Design review: a nanobody against the Gelidium glutaredoxin

The target site poses a mixed chemical problem: a greasy patch of isoleucine, valine and leucine, ringed by acidic side chains. A binder has to bury oily surface in the middle and answer negative charge at the rim. The target is a glutaredoxin from Gelidium, one of a family of small proteins that handle thiol-disulfide chemistry. The binder is a nanobody, a single antibody domain that makes contact mainly through three loops, CDR1 to CDR3. Every structure and every effect on binding described here came from a prediction model; none was measured at the bench.

Target sequence: MNIDNIINNYAIVIFIKGEASNPKCIYSVKVIDILNELNVPYKAINILCSPGMKEELKTYSNWPTIPQIYIDGEFIGGVDIITEMYYKKELQEILEVLLNS
Starting nanobody: QVQLVESGGGLVQAGGSLRLSCAVSGRIRIFSALGWFRQAPGKEREFVATIGWSSSSTLYADSVKGRFTISRDTAKNMVFLQMNSLKIEDTALYYCAVGRYIAGRLFYDEGYVDYWGQGTQVTVSS

Backbone model:
């Protein structure tokens, strides 16, 4: 899998367990719920479809868990970081700049 | 890659005001933070304020809260520091800085600064 190519072809990329329509873990559900609440486009990648994808992502980001969220080609964090940014309204502000520029 | 040029420093009486400007050249990433640090003679450089480049989030040192206001103009690639109610202890060389968010938070430690300006002198007299 080419992580660089994926994260640079979409404004928002999330690596989750399961599909966006049927996530397989509560942390993936939480991230999806936040992005759907904001009504923003995103690319969801199911890490369960490819053996070794979890380890590739952990090495790429130096972050041990799934989900992983990438915005504007940069690793932002996991569920806890995105949730905090959402409650602080910071995520909404940054995404407005990104998607309207 | 990124260059920072401060301006607006000078001599001012205690209780007065100054507005510092920082012109930023080069690409600033969406998850960047910009800020101000200062260094008085014989002291370590200390944090003053930071602001998100793409958000309204701000962070201030306790010693300047309520007196200083950081702002930015993304269209002009500029960051500002409005300094009111200036005190003699505010005398310092003020540096503009660009850095990264730290775990979704604005930085307050110079270890996370990627680029520094040359500084602009602020001198507060009695």
């Amino acid at each position: 899998m080419n992580i660089d190519n994926i994260i640079n072809n979409y404004a928002i990329v999330i690596f989750i367990k399961g599909e966006a329509s049927n996530p397989k873990c509560i942390y993936s559900v939480k991230v999806i719920d936040i992005l759907n609440e904001l009504n923003v486009p995103y690319k969801a990648i199911n890490i369960l479809c490819s053996p070794g994808m979890k380890e590739e992502l952990k090495t790429y980001s130096n972050w041990p868990t799934i989900p992983q969220i990438y915005i504007d080609g940069e690793f932002i964090g996991g569920v806890d970081i995105i949730t905090e940014m959402y409650y602080k309204k910071e995520l909404q502000e940054i995404l407005e700049v990104l998607l309207n520029s | 890659q990124v260059q920072l040029v401060e301006s607006g420093g000078g001599l001012v009486q205690a209780g007065g005001s100054l507005r510092l400007s920082c012109a930023v050249s080069g690409r600033i990433r969406i998850f960047s933070a910009l800020g101000w640090f200062r260094q008085a003679p014989g002291k370590e450089r200390e944090f003053v304020a930071t602001i998100g480049w793409s958000s309204s989030s701000t962070l201030y040192a306790d010693s300047v809260k309520g007196r200083f206001t950081i702002s930015r103009d993304t269209a002009k690639n500029m960051v500002f520091l409005q300094m009111n109610s200036l005190k003699i202890e505010d005398t310092a060389l003020y540096y503009c800085a660009v850095g990264r968010y730290i775990a979704g938070r604005l930085f307050y430690d110079e270890g996370y600064v990627d680029y520094w300006g040359q500084g602009t002198q602020v001198t507060v007299s009695s």

Numbering runs sequentially along each chain, not by an antibody scheme. In the starting model, CDR1 placed I30 and F31 on the oily patch (I71, I76, M85, I94, V97 and L98 of the target) and R29 against the target's E74. CDR2 lay along the target helix carrying E90, E93 and I94. In CDR3, Y101 reached E90 and A103 sat on I81.

1. The first round tested S55I + S57T, both in CDR2. S55 rested on the target's E93 and I94, while S57 hydrogen-bonded to E90. The predicted effect of S55I + S57T on binding was favorable, and both mutations entered the working design. I55 now packed against E90, E93 and I94, and T57 kept the hydrogen bond to E90. The larger oily side chain beside I94 probably helped, though the two changes were not separated.

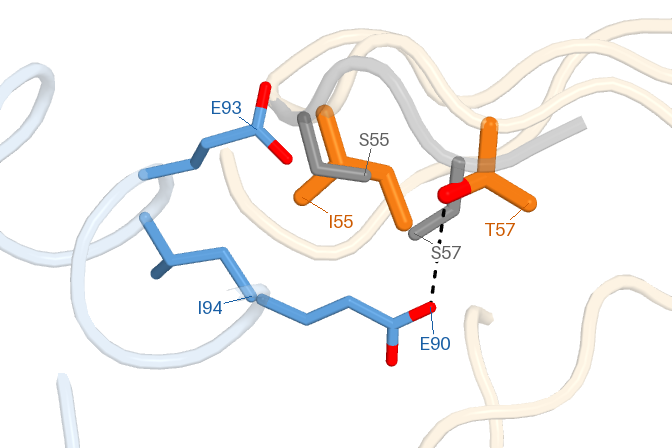
S55I and S57T near E90, E93 and I94 of the target, with the old side chains in gray, the new ones in orange and the target's residues in blue. Each close-up shows one of several predicted models, with close polar atoms joined by dashes; the description keeps to bonds found in a majority of the models.

2. Next came R27N + T57K. R27, in CDR1, only grazed the target's D72, and T57 held its hydrogen bond to E90. As a variant of the working design, R27N + T57K was predicted to be a weaker binder of the target, so neither mutation was kept. The model could not place either new side chain with confidence. A lysine facing E90 looks reasonable on charge alone, and the contacts do not explain why the pair fell short.

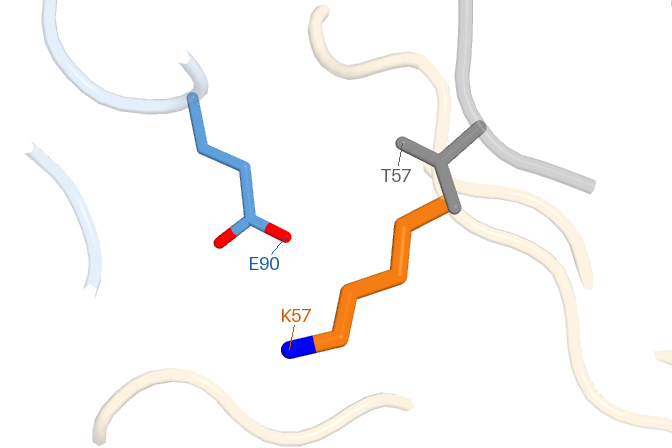
T57K beside E90 of the target.

3. This round combined F31V + I55N + R100Y. F31 packed on I71, E74, I76 and I94 of the target; I55 covered E90, E93 and I94; R100, in CDR3, formed a salt bridge with E74. The predicted direction for binding was downward, and steeply so, and the working design stood. None of the three new residues had a reliable position. Together they removed oily bulk and a positive charge facing an acid, a likely reason for the loss, but the shares cannot be divided.

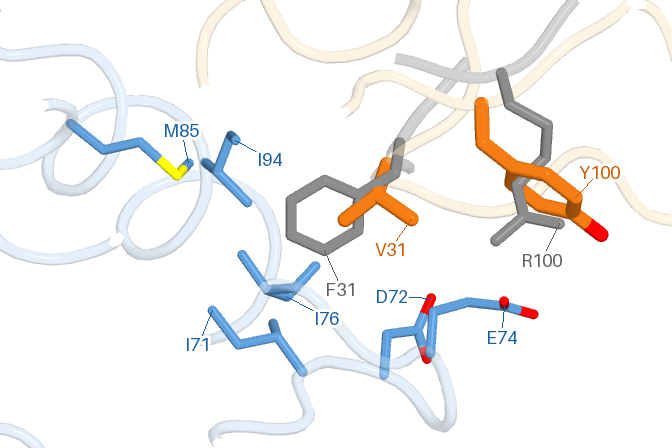
F31V and R100Y, with I71, D72, E74, I76, M85 and I94 of the target.

4. F31L + Y101L followed. F31 still packed on I71, E74, I76 and I94, and Y101 hydrogen-bonded to the target's E90. In comparison to the working design, the binder carrying F31L + Y101L showed a predicted gain in affinity for the target, and it became the new working design. L31 covered the same four target residues as the phenylalanine had, while L101 made no lasting contact. The patch evidently accepts leucine at 31, but the contacts do not show where the gain arose.

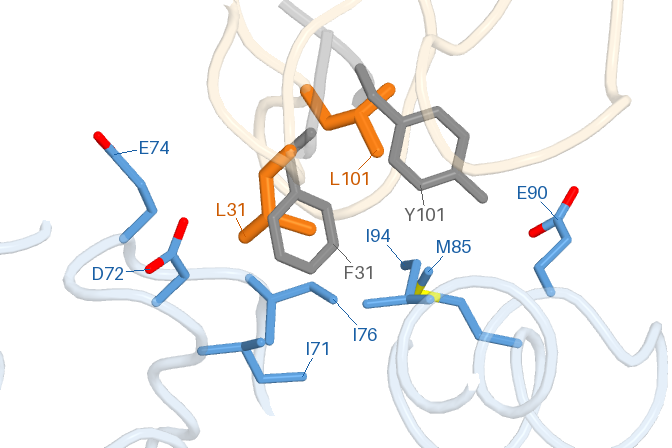
F31L and Y101L, with I71, D72, E74, I76, M85, E90 and I94 of the target.

5. I30N + A103Y changed CDR1 and CDR3. I30 packed on the target's D72, V97 and L98, and A103 lightly touched W63, I76 and I81. The I30N + A103Y variant showed poorer predicted binding and was dropped. N30 kept only faint contact with D72, V97 and L98, whereas Y103 packed well on W63 and F75. A polar side chain is a poor match for V97 and L98, which may account for the result.

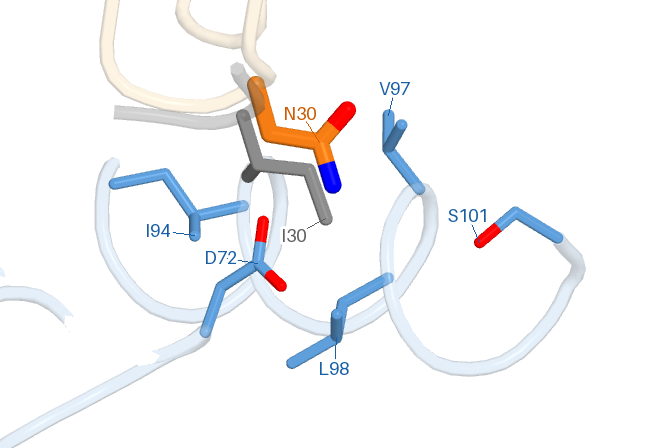
I30N, with D72, I94, V97, L98 and S101 of the target.

6. S54M + I55A + G104L came next. S54 packed on I94 and V97 of the target, I55 on E90, E93 and I94, and G104 shared a backbone-to-backbone hydrogen bond with I76. The predicted effect of S54M + I55A + G104L on binding was strongly detrimental, and the working design was left unchanged. No new side chain was confidently placed. Added bulk at 54 and 104, or lost bulk at 55, could each be involved.

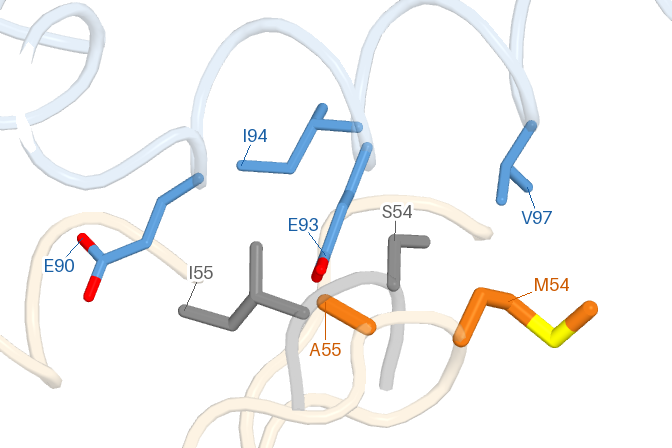
S54M and I55A, with E90, E93, I94 and V97 of the target.

7. I30L + S54G altered two neighbors on the oily patch. I30 touched D72, V97 and L98 of the target, and S54 touched I94 and V97. As a variant of the working design, I30L + S54G was predicted to be a much weaker binder of the target, and it was set aside. The model lost a dependable pose for both positions. Glycine has no side chain to offer I94 and V97, a possible contributor, but leucine at 30 was not tested alone.

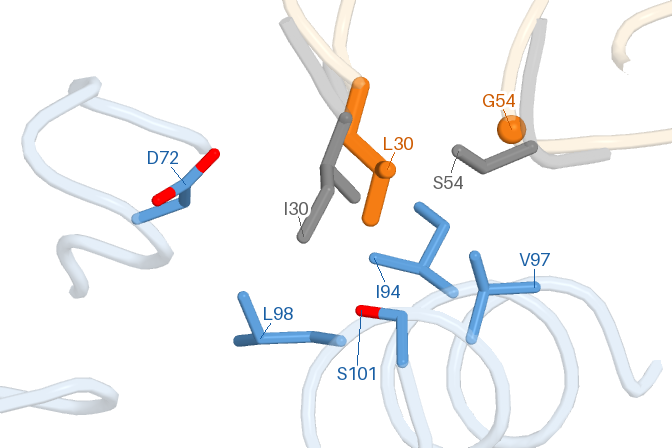
I30L and S54G, with D72, I94, V97, L98 and S101 of the target.

8. The mutations here were I30V + R100K + L101V. I30 packed on D72, V97 and L98, R100 held its salt bridge with the target's E74, and L101 had no lasting contact. The predicted direction for binding was downward, so the working design carried on as before. V30 kept all three contacts and gained a hydrogen bond from its backbone to D72; A103 packed on I81. K100, however, only brushed E74. That weakened charge pairing is a plausible cause, though not an isolated one.

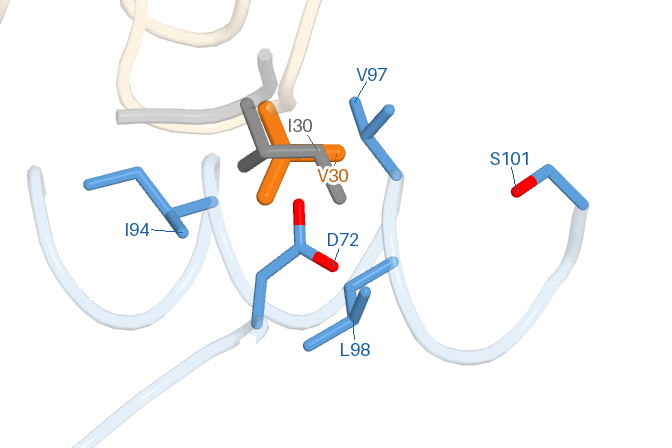
I30V, with D72, I94, V97, L98 and S101 of the target.

9. I30W + L31I reshaped the tip of CDR1. I30 sat on D72, V97 and L98 of the target, and L31 on I71, E74, I76 and I94. In comparison to the working design, the binder carrying I30W + L31I showed a large predicted loss of affinity for the target, and it was not adopted. Neither residue had a trustworthy position. Tryptophan may simply be too large at 30, but the pairing leaves the role of I31 open.

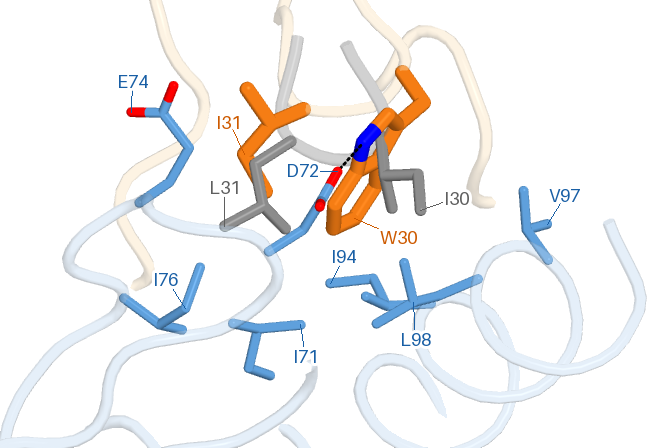
I30W and L31I, with I71, D72, E74, I76, I94, V97 and L98 of the target.

10. R29W + I30V was next. R29 formed a salt bridge with the target's E74, packed on it, and hydrogen-bonded through its side chain to the backbone of D72; I30 packed on D72, V97 and L98. The R29W + I30V variant showed far poorer predicted binding and was rejected. Both new side chains were poorly defined. Tryptophan cannot replace arginine's positive charge opposite E74, which probably mattered.

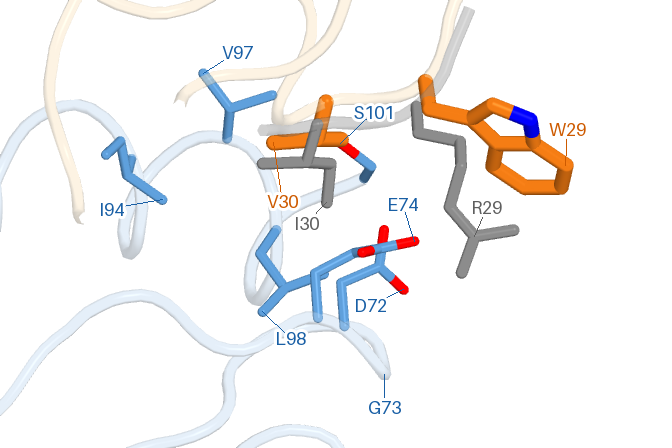
R29W and I30V, with D72, G73, E74, I94, V97, L98 and S101 of the target.

11. S56H + T57H put two histidines in CDR2. S56 hydrogen-bonded to the target's E93 through both its backbone and its side chain, and T57 hydrogen-bonded to E90. The predicted effect of S56H + T57H on binding was severely detrimental, and the working design kept its serine and threonine. The histidines had no settled placement. Their greater size may have disturbed these close polar contacts.

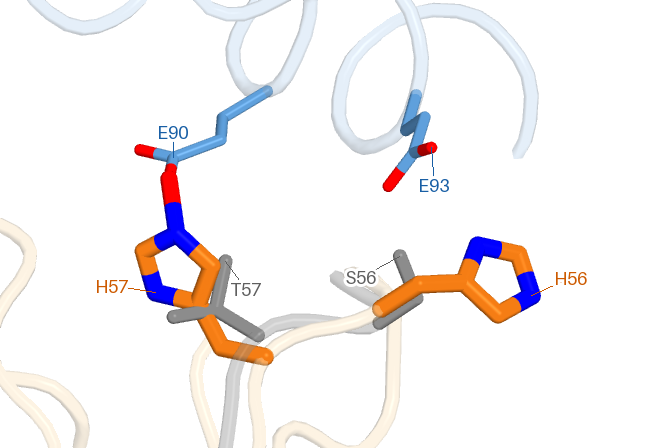
S56H and T57H beside E90 and E93 of the target.

12. R27G + R105M removed two arginines. R27 formed a salt bridge with the target's D72, and R105, in CDR3, lightly touched I81. As a variant of the working design, R27G + R105M was predicted to be a weaker binder of the target, and both arginines stayed. Neither G27 nor M105 made a lasting contact. Loss of the positive charge facing D72 is the likelier reason, although the mutations came together.

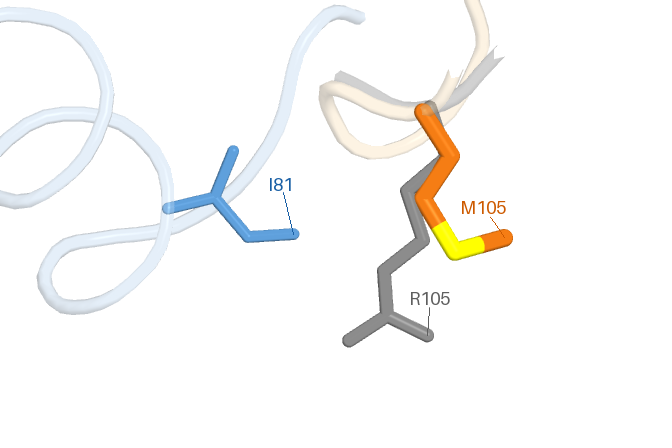
R105M near I81 of the target.

13. R29K + S54P + I55V touched three contact positions. R29 engaged E74 and the backbone of D72, S54 packed on I94 and V97, and I55 on E90, E93 and I94, all on the target. The predicted direction for binding was sharply downward, and none of the three was carried forward. All three replacements lacked a confident position. Lysine keeps the charge and valine stays oily, so proline's rigidity is one suspect, but nothing here isolates it.

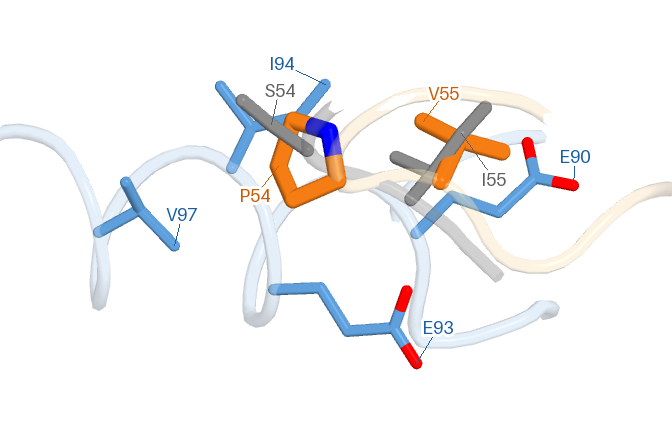
S54P and I55V, with E90, E93, I94 and V97 of the target.

14. R29Y + S56Y introduced two tyrosines. R29 held its salt bridge with E74 and its bond to the backbone of D72, and S56 its paired hydrogen bonds to the target's E93. In comparison to the working design, the binder carrying R29Y + S56Y showed a large predicted loss of affinity for the target, and it went no further. Neither tyrosine was reliably placed. Losing the positive charge opposite E74 probably contributed.

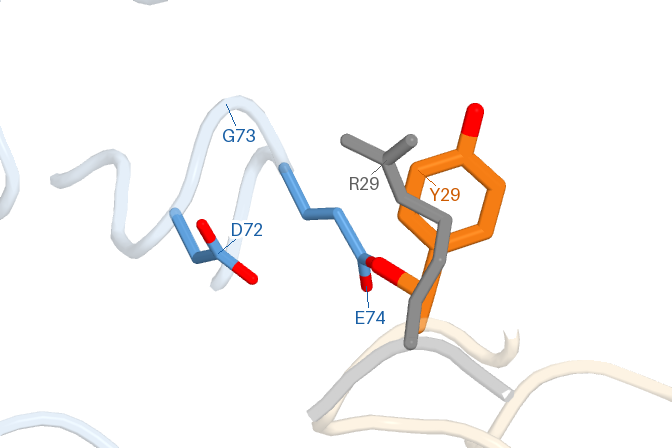
R29Y, with D72, G73 and E74 of the target.

15. R100F + L101R moved an arginine one position along CDR3. R100 paired with the target's E74, and L101 had no lasting contact. The R100F + L101R variant showed far poorer predicted binding, and the working design was retained. The model settled on no firm pose for either residue. Phenylalanine cannot form a salt bridge with E74, and the arginine next door evidently did not make up for it.

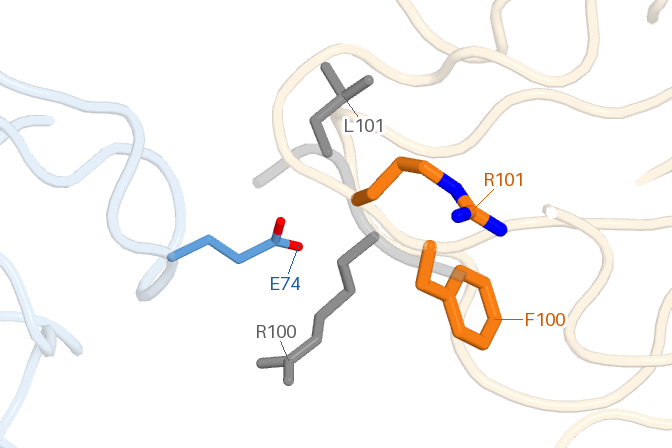
R100F and L101R near E74 of the target.

16. S56A + R100S + G104E followed. S56 hydrogen-bonded to E93 of the target, R100 paired with E74, and G104 bonded backbone to backbone with I76. The predicted effect of S56A + R100S + G104E on binding was heavily detrimental, and all three were discarded. None of the new residues was placed with confidence. The set removed a positive charge and added a negative one near an acidic target, which is a likely part of the problem.

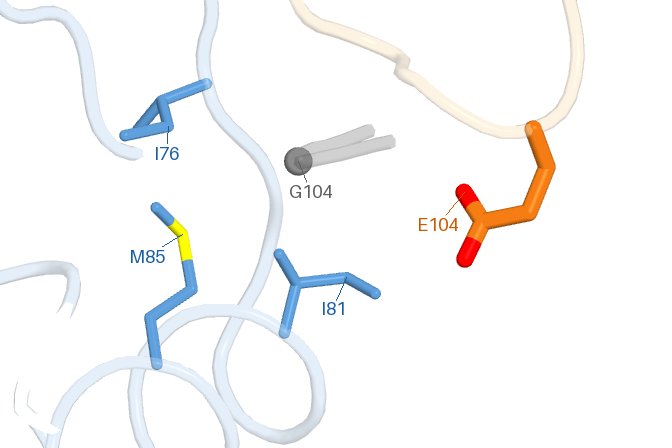
G104E laid onto the earlier design's pose, with I76, I81 and M85 of the target.

17. A103L + Y108G + Y112E all fell in CDR3. A103 lightly touched W63, I76 and I81 of the target, while Y108 and Y112 made no lasting contact. As a variant of the working design, A103L + Y108G + Y112E was predicted to be a stronger binder of the target, and it became the working design. L103 packed on W63; G108 and E112 still touched nothing steadily. The added oily surface against W63 may explain the gain, but the other two changes cannot be ruled out.

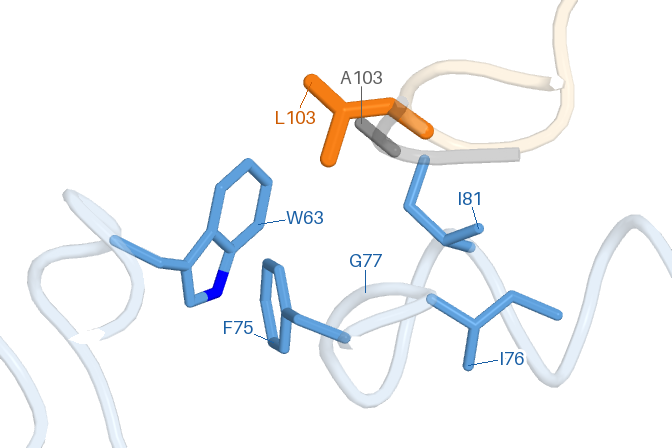
A103L, with W63, F75, I76, G77 and I81 of the target.

18. L31F + L101R restored the original phenylalanine and brought back an arginine. L31 packed on I71, E74 and I94 of the target, and L101 lightly touched I94. The predicted direction for binding was steeply downward, and the working design was kept. Neither side chain had a dependable pose. Phenylalanine had packed well here in the starting model, so the arginine is a fair suspect, though the contacts do not settle it.

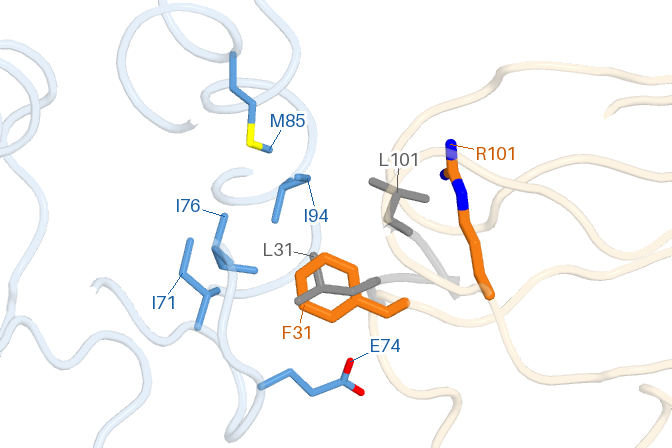
L31F and L101R, with I71, E74, I76, M85 and I94 of the target.

The best design overall was therefore the one from round 17, predicted to bind far better than the start, with moderate confidence in its interface.

Final nanobody: QVQLVESGGGLVQAGGSLRLSCAVSGRIRILSALGWFRQAPGKEREFVATIGWSISTTLYADSVKGRFTISRDTAKNMVFLQMNSLKIEDTALYYCAVGRLILGRLFGDEGEVDYWGQGTQVTVSS

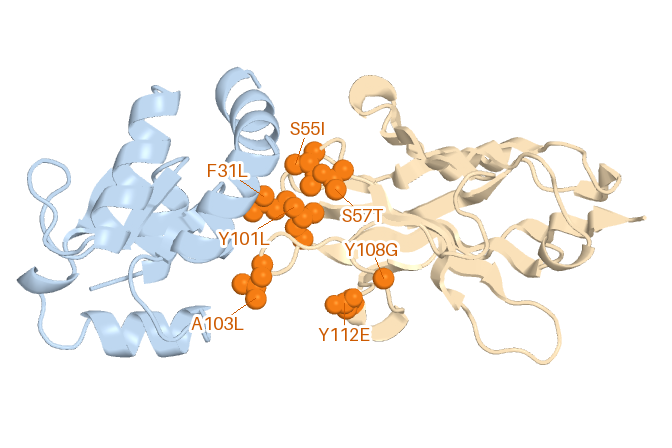
The whole final complex, with the target in pale blue, the binder in pale orange and the side chains that differ from the start as orange spheres.

What this target wants from a binder, as far as the predictions favor anything, is an oily center with a positive and hydrogen-bonding rim. At 30, isoleucine on V97 and L98 outlasted asparagine, leucine, valine and tryptophan, always in combination with other changes. At 31, leucine served well across I71, E74 and I94. At 55, isoleucine beside I94 was favored over serine, and asparagine, alanine and valine all appeared in weaker combinations. Leucine at 103, against W63, belonged to the last improvement.

Around that center, the predictions favor arginine at 29 facing E74 and at 27 facing D72. Arginine at 100 also paired with E74 in earlier models, though that contact was not prominent in the final one. Small residues suit the helix side: serine at 54 on I94 and V97, serine at 56 bonded to E93, and threonine at 57 bonded to E90. Glycine at 104 is best left alone, since both replacements appeared in much weaker variants.

The main things to avoid are losing positive charge opposite E74 and D72, putting a polar residue at 30, and enlarging 56. Arginine at 101 also deserves caution, having appeared in two much weaker variants. Most of these lessons come from mutations made together, so single changes at 30, 54 and 101 would be the most useful next test.